Fitting a minibinder to holo-[acyl-carrier-protein] synthase

The surface that this binder covers on holo-[acyl-carrier-protein] synthase is made mostly of helices, with a loop running along one side. Aromatic and aliphatic side chains give it an oily character, while arginines, lysines and a few acidic residues add charge. The binder is a 65-residue protein that meets this patch with its strands and their connecting loops.

Target sequence: MIPSNMYGIGVDIVKKDRISFLMERYGNRFLEKVFSPDEIDYCMNKKERAECFAGKFAAKEAFIKAKGGVEGLILRKVEILNDVRGRPYFRIYGKEYPPNKIGLSISHEKDYAIAVCVILEGGIR

Starting binder: MIERLYDEDGNEVVVLLSGYIALVIIDDDVLPGLVKDGRFVYADDDADEEDIDLIKEVLEKLREQ

The predicted pose of the binder on its target:
Amino acid sequence: MIPSNMYGIGVDIVKKDRISFLMERYGNRFLEKVFSPDEIDYCMNKKERAECFAGKFAAKEAFIKAKGGVEGLILRKVEILNDVRGRPYFRIYGKEYPPNKIGLSISHEKDYAIAVCVILEGGIR
Amino acid sequence: MIERLYDEDGNEVVVLLSGYIALVIIDDDVLPGLVKDGRFVYADDDADEEDIDLIKEVLEKLREQ
């Protein structure tokens, strides 16, 4: 196996219904505490809104796992944005991290969203 | 997981725990925080000292159940 320059990896799975429940009951009070305005604008334009938010929620958790836990982390400032082709990437405290710094993949199946985050050597400094 | 708790006055407290992320919802106020090894670590930058104390109290009560 060829050696990798990976510094950390995290994976998370989120049940969509959990996100749907919070959205239905608390609306923007929930969304604005967890997601940035850009994330909310993106997902609110999707056909499956809860699925979109569940993917971004899973991505935030995957990032935290890849770092091994991060004290002082504000969830809405760990943003999952999408490029023109719809591919997800991180913007963390205003700084964008392309895939060759922090890898991110999000998938959906039935009731679940799953995200994988790979922090590469020198990805976060 | 989502848990529903009730305070002494019968007010509902909703707690979402998902890995490192915790949301404590009291009287429709959503209070986000981070949990590591069952212990509260941080709330967001808008949380005041009273909010942080409340989150810690609720999470400790949940652990005792």

All structures here are computed, so every effect on binding is a prediction rather than a measurement. Each variant adds mutations to the template, the best binder so far, and is compared with it. The starting binder is the first template.

After p.Leu16Met and p.Val30Ser, predicted affinity for the target decreases sharply. In the template, Leu16 rests against the target's Arg18, and Val30 nestles among its Arg29, Phe30 and Lys33. The variant cannot be placed reliably on the target, so its contacts are unknown. A small, polar serine plausibly makes a poor substitute for valine here, though the methionine may share the blame.

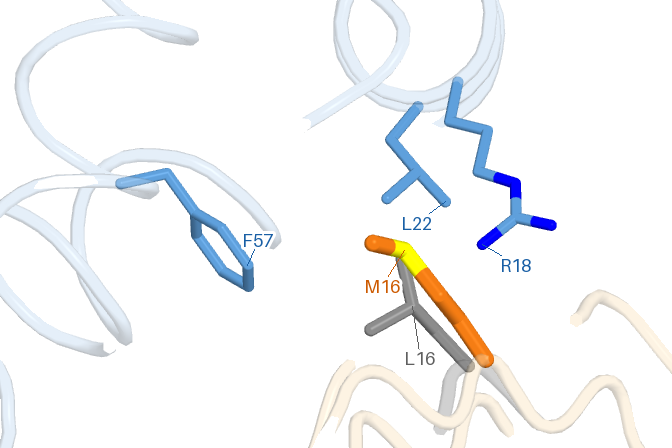
The site of p.Leu16Met, with the old side chain in gray, the new one in orange, and target residues Arg18, Leu22 and Phe57 in blue. Only one of the repeated predictions is pictured each time, with dashes for its possible hydrogen bonds; the text follows the consensus of the predictions, so the two can differ.

The modelled interaction between the target and the variant with p.Leu34Asp, p.Lys36Arg and p.Tyr42Met suffers. Leu34 lies against Val70 and Leu73 of the target loop. Aspartate trades these for contact with that loop's Glu71 and a hydrogen bond to its Gly72 backbone. Arg36 adds a salt bridge to target Glu71, while Met42 loses most of the tyrosine's contact. The polar gains apparently do not repay the lost nonpolar packing.

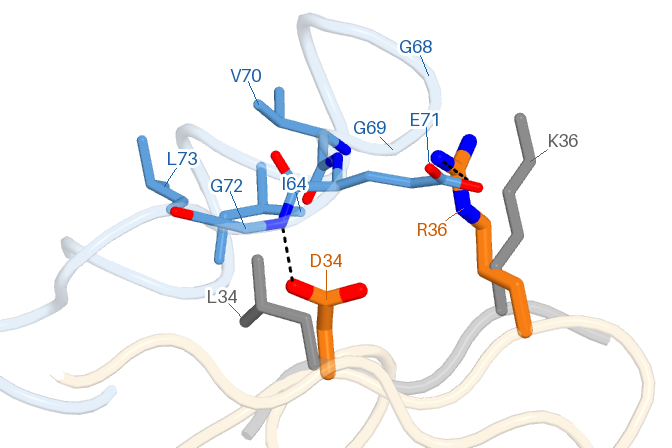
Mutations p.Leu34Asp and p.Lys36Arg beside target Val70, Glu71, Gly72 and Leu73.

The binder receives p.Gly19Asp and p.Ile25Leu. The predicted outcome is a decline in binding. Where glycine only grazes target Glu61, Asp19 makes a backbone hydrogen bond to it and a salt bridge with target Lys65, but its charge sits near the target's acidic Asp12 and Glu61. Leu25 keeps target Tyr26 and adds Leu22, while the binder's Asp28 loses its packing against the target. Either mutation could be responsible.

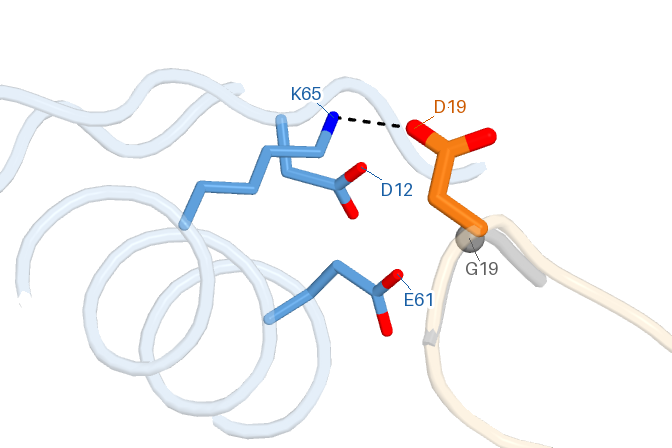
Mutation p.Gly19Asp with target Asp12, Glu61 and Lys65.

Introduce p.Gly19Asp, p.Tyr20Arg and p.Ile25Phe and what you get is a decline in predicted binding. Asp19 again pairs with target Lys65, close to target Asp12. Arg20 keeps most of the tyrosine's contacts but loses target Gly69. Phe25 reaches beyond the target's Tyr26 to its Leu22 and Phe30, while binder Asp28 comes away from that tyrosine. Touching more residues need not mean fitting better.

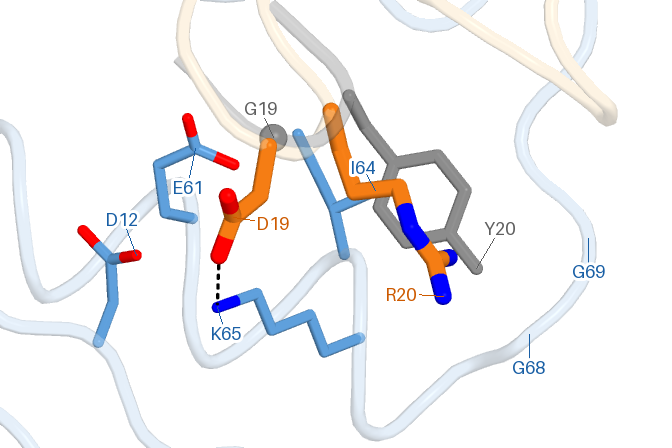
Mutations p.Tyr20Arg and p.Gly19Asp near target Asp12, Glu61, Ile64 and Lys65.

With p.Tyr20Arg and p.Asp28Glu, computed affinity decreases relative to the template. Arg20 holds on to target Glu61 and Ile64 but gives up the tyrosine's contact with Lys65 and Gly69. Glu28 preserves the salt bridge to target Arg29 and loses touch with target Tyr26. Thinner packing at both binder loops may explain the drop.

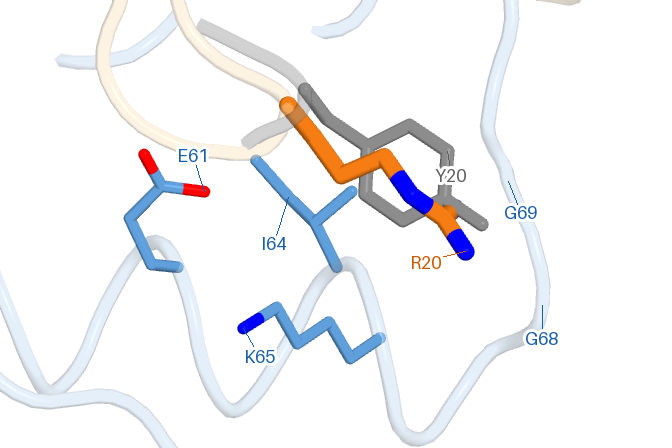
Mutation p.Tyr20Arg with target Glu61, Ile64, Lys65 and Gly69.

For the variant carrying p.Leu16Met, p.Val30Leu and p.Leu34Arg, the predicted interaction suffers badly. No dependable arrangement of the complex emerges. Arginine puts a charge where Leu34 meets the target's nonpolar Val70 and Leu73, which seems unfavorable, but positions 16 and 30 also change, as they do in the first variant.

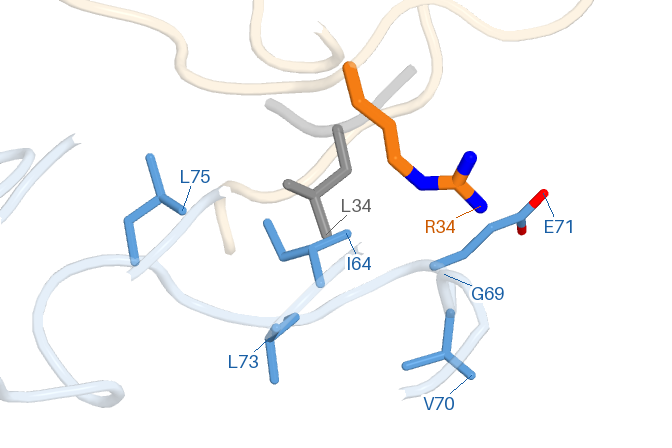
Mutation p.Leu34Arg among target Ile64, Val70, Leu73 and Leu75.

The binder takes on p.Leu34Phe and p.Tyr42Glu. The predicted outcome is an improvement in binding. Phe34 retains the leucine's contacts with target Val70 and Leu73 and extends to Ile64 and Leu75, suggesting that the larger ring fills this hydrophobic patch more fully. Where Tyr42 leans on target Gly72 and Leu73, Glu42 lies along the target's Val70 and Glu71 and hydrogen bonds to its Gly72 backbone.

Elsewhere, binder Val30 gains a backbone hydrogen bond to target Lys33, and binder Asp44 exchanges a salt bridge with target Arg76 for a hydrogen bond to the target's Leu75 backbone. The credit cannot be divided between the two mutations, and both enter the template.

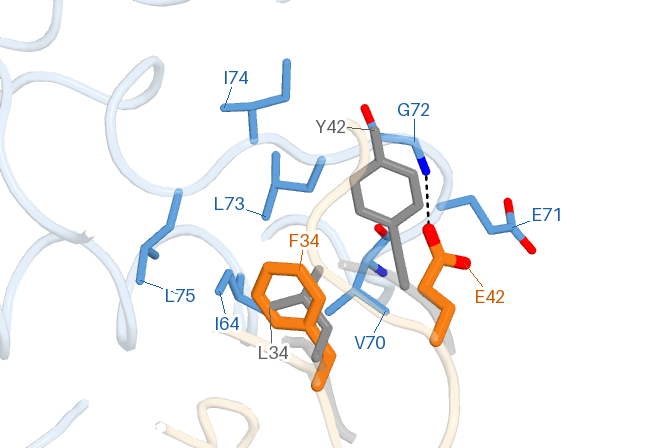
Mutations p.Leu34Phe and p.Tyr42Glu with target Ile64 and the stretch from Val70 to Leu75.

Add p.Ile2Leu and p.Tyr20Arg to this template and you get a steep decline in modelled binding. Ile2 spans the target's Arg18 and Phe21, whereas leucine shifts to its Phe21 and Leu22. Arg20 loses the tyrosine's contacts with target Lys65 and Val70, and the new backbone hydrogen bond from binder Val30 disappears. The cost may be spread across the interface.

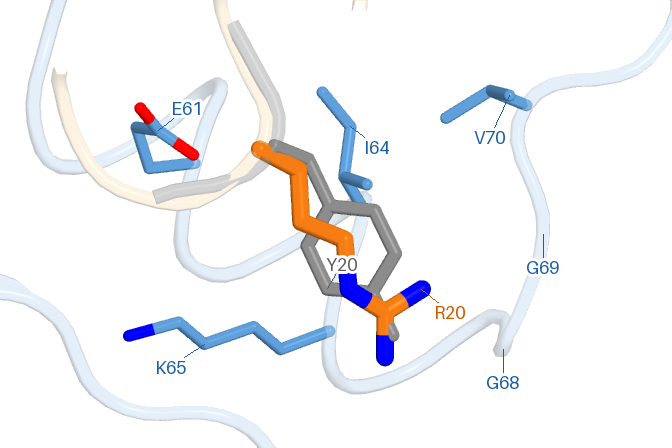
Mutation p.Tyr20Arg beside target Glu61, Ile64, Lys65 and Val70.

Following p.Gly19Asp, p.Tyr20Arg and p.Asp46Glu, expected affinity falls far below the template's. Asp46 touches target Ile74 and forms a salt bridge with target Arg76, but Glu46 finds no lasting partner here. Arg20 loses target Val70, and binder Val30 again loses its backbone hydrogen bond. The bridge from Asp19 to target Lys65 seems unable to make up the difference.

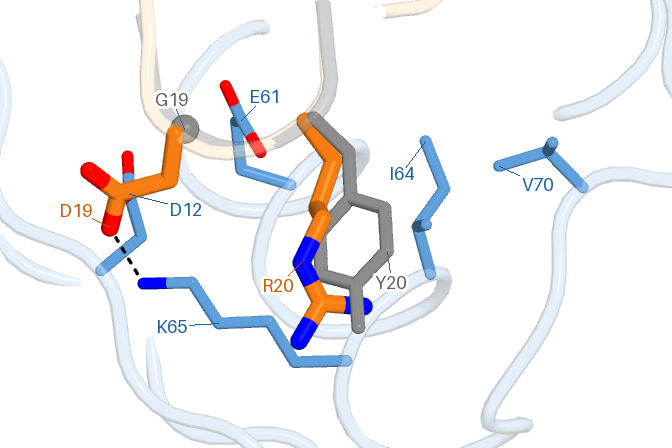
Mutations p.Tyr20Arg and p.Gly19Asp with target Asp12, Glu61, Lys65 and Val70.

The computed interaction between the target and the p.Ile2Leu, p.Ile25Leu variant suffers greatly. Leu2 keeps target Phe21 but lets go of Arg18. Leu25 adds target Leu22 to its contact with Tyr26, and binder Asp28 again parts from that tyrosine. Isoleucine branches next to the backbone and suits strands better than leucine does, which may matter more than these modest contact changes.

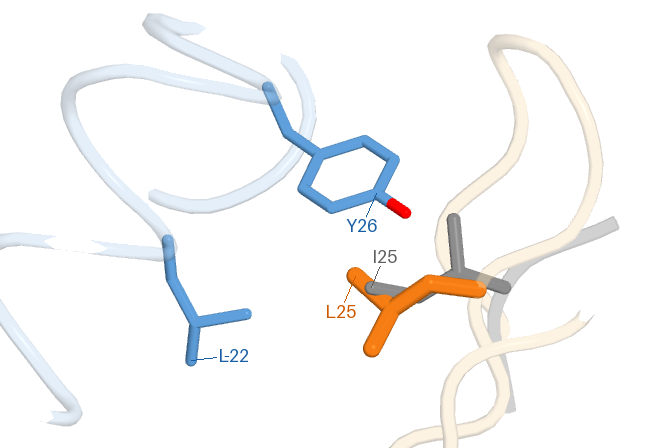
Mutation p.Ile25Leu next to target Leu22 and Tyr26.

The binder is given p.Ile2Gln, p.Val30Ser and p.Glu42Asp. The result is a large predicted decline in binding, with no trustworthy placement to inspect. Polar side chains replace the nonpolar ones facing target Phe21 and Phe30, and aspartate may be too short to reach the target's Gly72 backbone as Glu42 does.

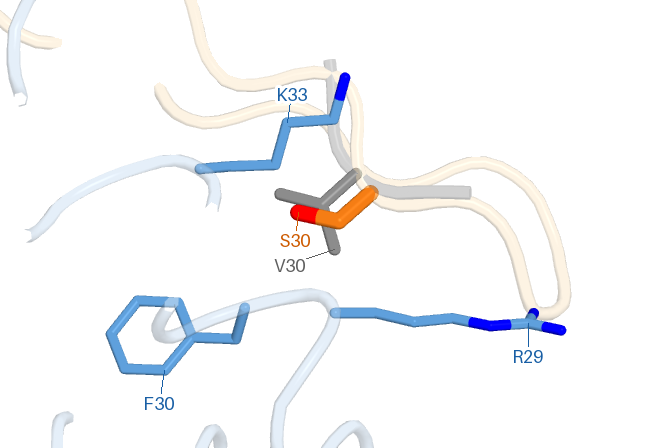
Mutation p.Val30Ser with target Arg29, Phe30 and Lys33.

Make p.Ile2Ala and p.Arg4Val and you get much weaker predicted binding. Valine removes a positive charge that sits near target Arg25, which might sound helpful. But neither new side chain stays in contact with the target, and the isoleucine's packing against target Arg18 and Phe21 is gone. That loss probably outweighs any relief from repulsion.

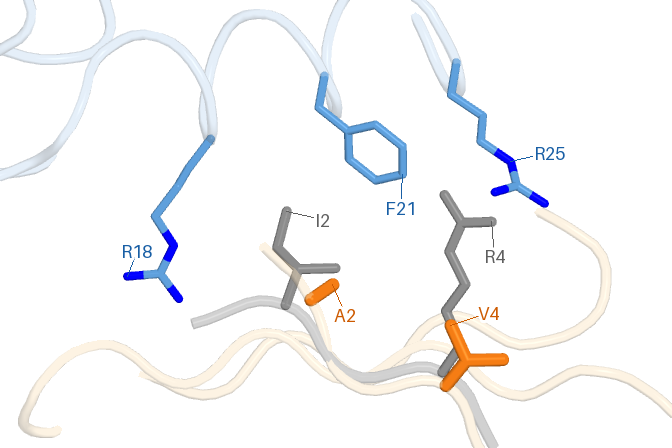
Mutations p.Ile2Ala and p.Arg4Val opposite target Arg18, Phe21 and Arg25.

Modelled affinity after p.Ser18Gly and p.Asp46Ile decreases steeply. Ser18 sits against target Phe57, while glycine, with no side chain, merely brushes target Glu61 and may loosen the binder's loop. Isoleucine cannot reproduce the salt bridge from Asp46 to target Arg76, and despite being nonpolar it does not keep the contact with target Ile74 either.

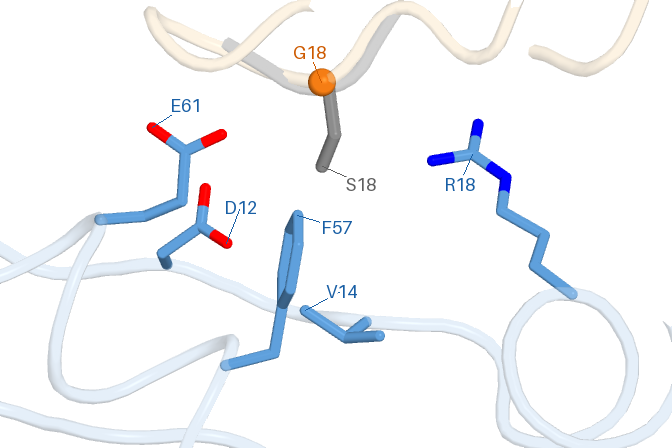
Mutation p.Ser18Gly near target Arg18, Phe57 and Glu61.

With p.Met1Phe, p.Asp44Glu and p.Asp45Phe, the predicted interaction suffers severely. Met1 hardly meets the target, but Asp44 and Asp45 both lie against its Ile74, hydrogen bonding to the backbone of its Leu75 and Leu73 respectively. Larger side chains may disrupt this close fit, although the variant's position is too uncertain to confirm it.

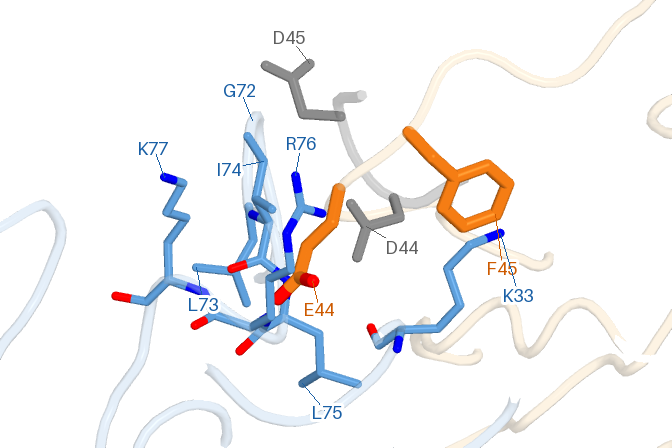
Mutations p.Asp44Glu and p.Asp45Phe, overlaid on the earlier design's pose, with target Leu73, Ile74, Leu75 and Arg76.

The binder acquires p.Gly19Asp, p.Asp28Glu and p.Asp45Ala. The computed outcome is an improvement in binding. Asp19 adds its salt bridge to target Lys65 and backbone hydrogen bond to target Glu61, despite the target's nearby Asp12. Glu28 keeps the aspartate's contacts with target Tyr26 and Arg29. Ala45 preserves both the packing against target Gly72 and Ile74 and the backbone pairing with target Leu73, which needs no charged side chain.

All three join the template. Asp19 and Glu28 also appear in earlier, poorer variants, but with different companions, so the gain cannot be assigned to alanine alone.

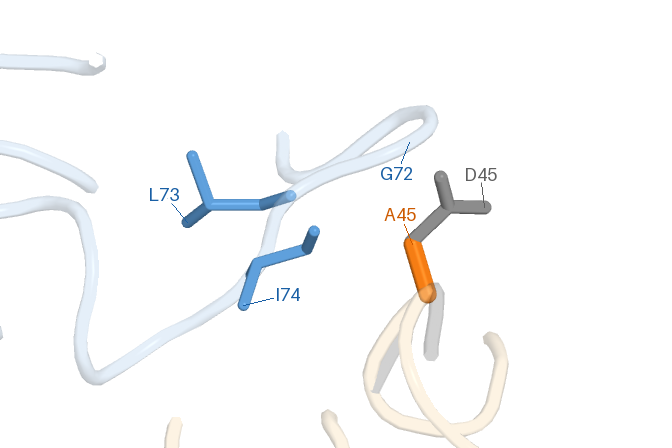
Mutation p.Asp45Ala alongside target Gly72, Leu73 and Ile74.

Bring in p.Ile2Tyr and p.Val30Pro and what follows is a large decline in expected binding. Tyr2 touches the same target residues as isoleucine. Pro30 stays against target Arg29 and Phe30 but loses the valine's packing with Lys33. The contacts explain little of so large a drop, though proline's constrained backbone may strain the strand.

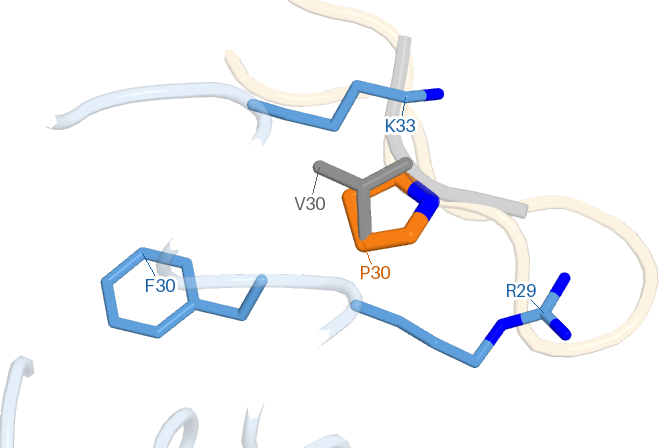
Mutation p.Val30Pro facing target Arg29, Phe30 and Lys33.

After p.Tyr20Arg and p.Asp46Glu, predicted affinity increases over the template, and both mutations are carried forward. Arg20 matches what tyrosine does in this template, with a backbone hydrogen bond to the target's Glu61 and packing against its Ile64 and Lys65. Glu46 keeps target Ile74 and the salt bridge to target Arg76, and its longer side chain now also rests against that arginine.

The same pair appears earlier alongside Asp19, in a variant with far poorer predicted binding and a disengaged Glu46. The present binder differs from that one only by Glu28 and Ala45, so one or both appear to supply a better setting.

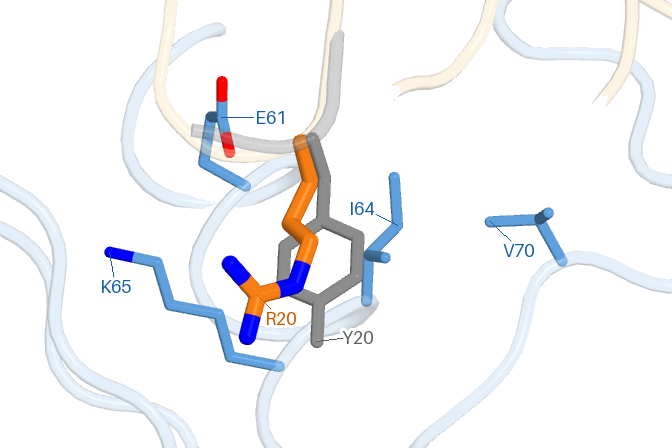
Mutation p.Tyr20Arg with target Glu61, Ile64, Lys65 and Val70.

The modelled interaction between the target and the p.Met1Lys, p.Ala45Ile variant suffers heavily, and no convincing complex forms. Met1 only skims target Arg18, whereas Ala45 lies close along the target loop. As with phenylalanine, bulk at position 45 may obstruct the backbone pairing with target Leu73. Both of those variants also alter binder Met1, however, so the cause stays open.

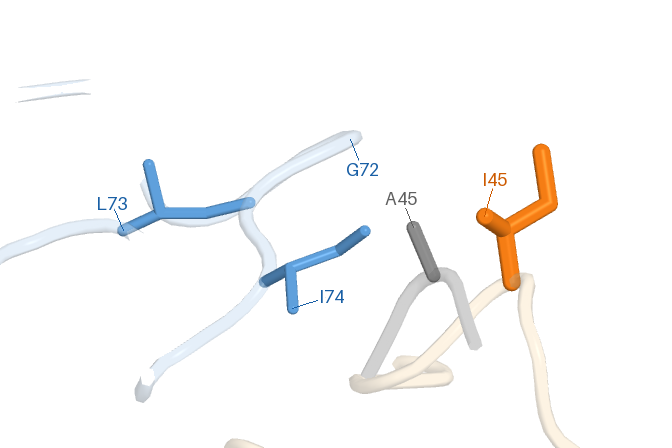
Mutation p.Ala45Ile beside target Gly72, Leu73 and Ile74.

The binder is changed by p.Leu23Val and p.Glu42Lys. The predicted outcome is a large decline in binding. Leu23 reaches target Phe30 and Val34, but the shorter valine reaches only the phenylalanine. Lys42 loses the glutamate's packing and its hydrogen bond to target Gly72, and binder Asp44 detaches from target Ile74 and Leu75. A new salt bridge from binder Lys36 to target Glu71 apparently cannot compensate.

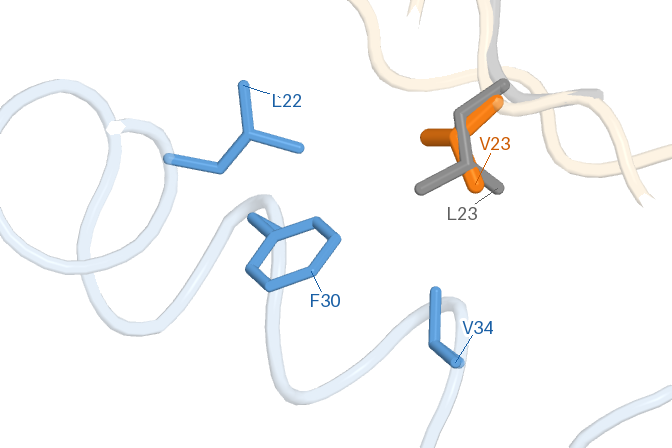
Mutation p.Leu23Val with target Leu22, Phe30 and Val34.

The best design overall carries p.Gly19Asp, p.Tyr20Arg, p.Asp28Glu, p.Leu34Phe, p.Tyr42Glu, p.Asp45Ala and p.Asp46Glu. It is predicted to bind far better than the starting binder, and its interface is modelled with confidence.

Final binder: MIERLYDEDGNEVVVLLSDRIALVIIDEDVLPGFVKDGRFVEADAEADEEDIDLIKEVLEKLREQ

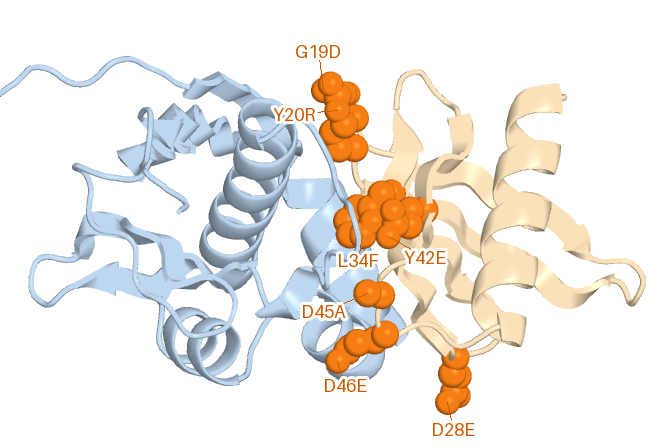
The whole final complex, with the target in pale blue, the binder in pale orange, and side chains that differ from the start as orange spheres.

Against this target, the predictions favor strands bearing closely fitted nonpolar side chains. Binder Ile2 covers target Phe21, binder Ile21 sits among target Phe57, Ile64 and Leu75, and binder Leu23, Ile25 and Val30 cover the region around target Tyr26 and Phe30. Every variant that alters binder position 2, 23, 25 or 30 fares worse, even with conservative replacements, though always in company with other mutations. At position 34, the favored designs have an aromatic ring that reaches from the target's Val70 and Leu73 to its Ile64 and Leu75.

Around this center, the predictions favor acidic side chains facing the target's positive charges: binder Glu12, Asp19, Glu28 and Glu46 pair with target Arg25, Lys65, Arg29 and Arg76 respectively. They also favor hydrogen bonds to the target backbone from Gly72 to Leu75, supplied by binder Glu42, Asp44 and the backbone of a small Ala45. Binder position 20 can hold tyrosine or arginine against target Ile64 and Lys65, depending on the rest of the design.

The modelled results argue against charge at binder position 34, serine or proline at 30, lysine at 42, bulk at 45, and trimming the side chains at 2, 18 or 23. A new salt bridge looks most useful when the nonpolar packing and backbone hydrogen bonds around it stay intact.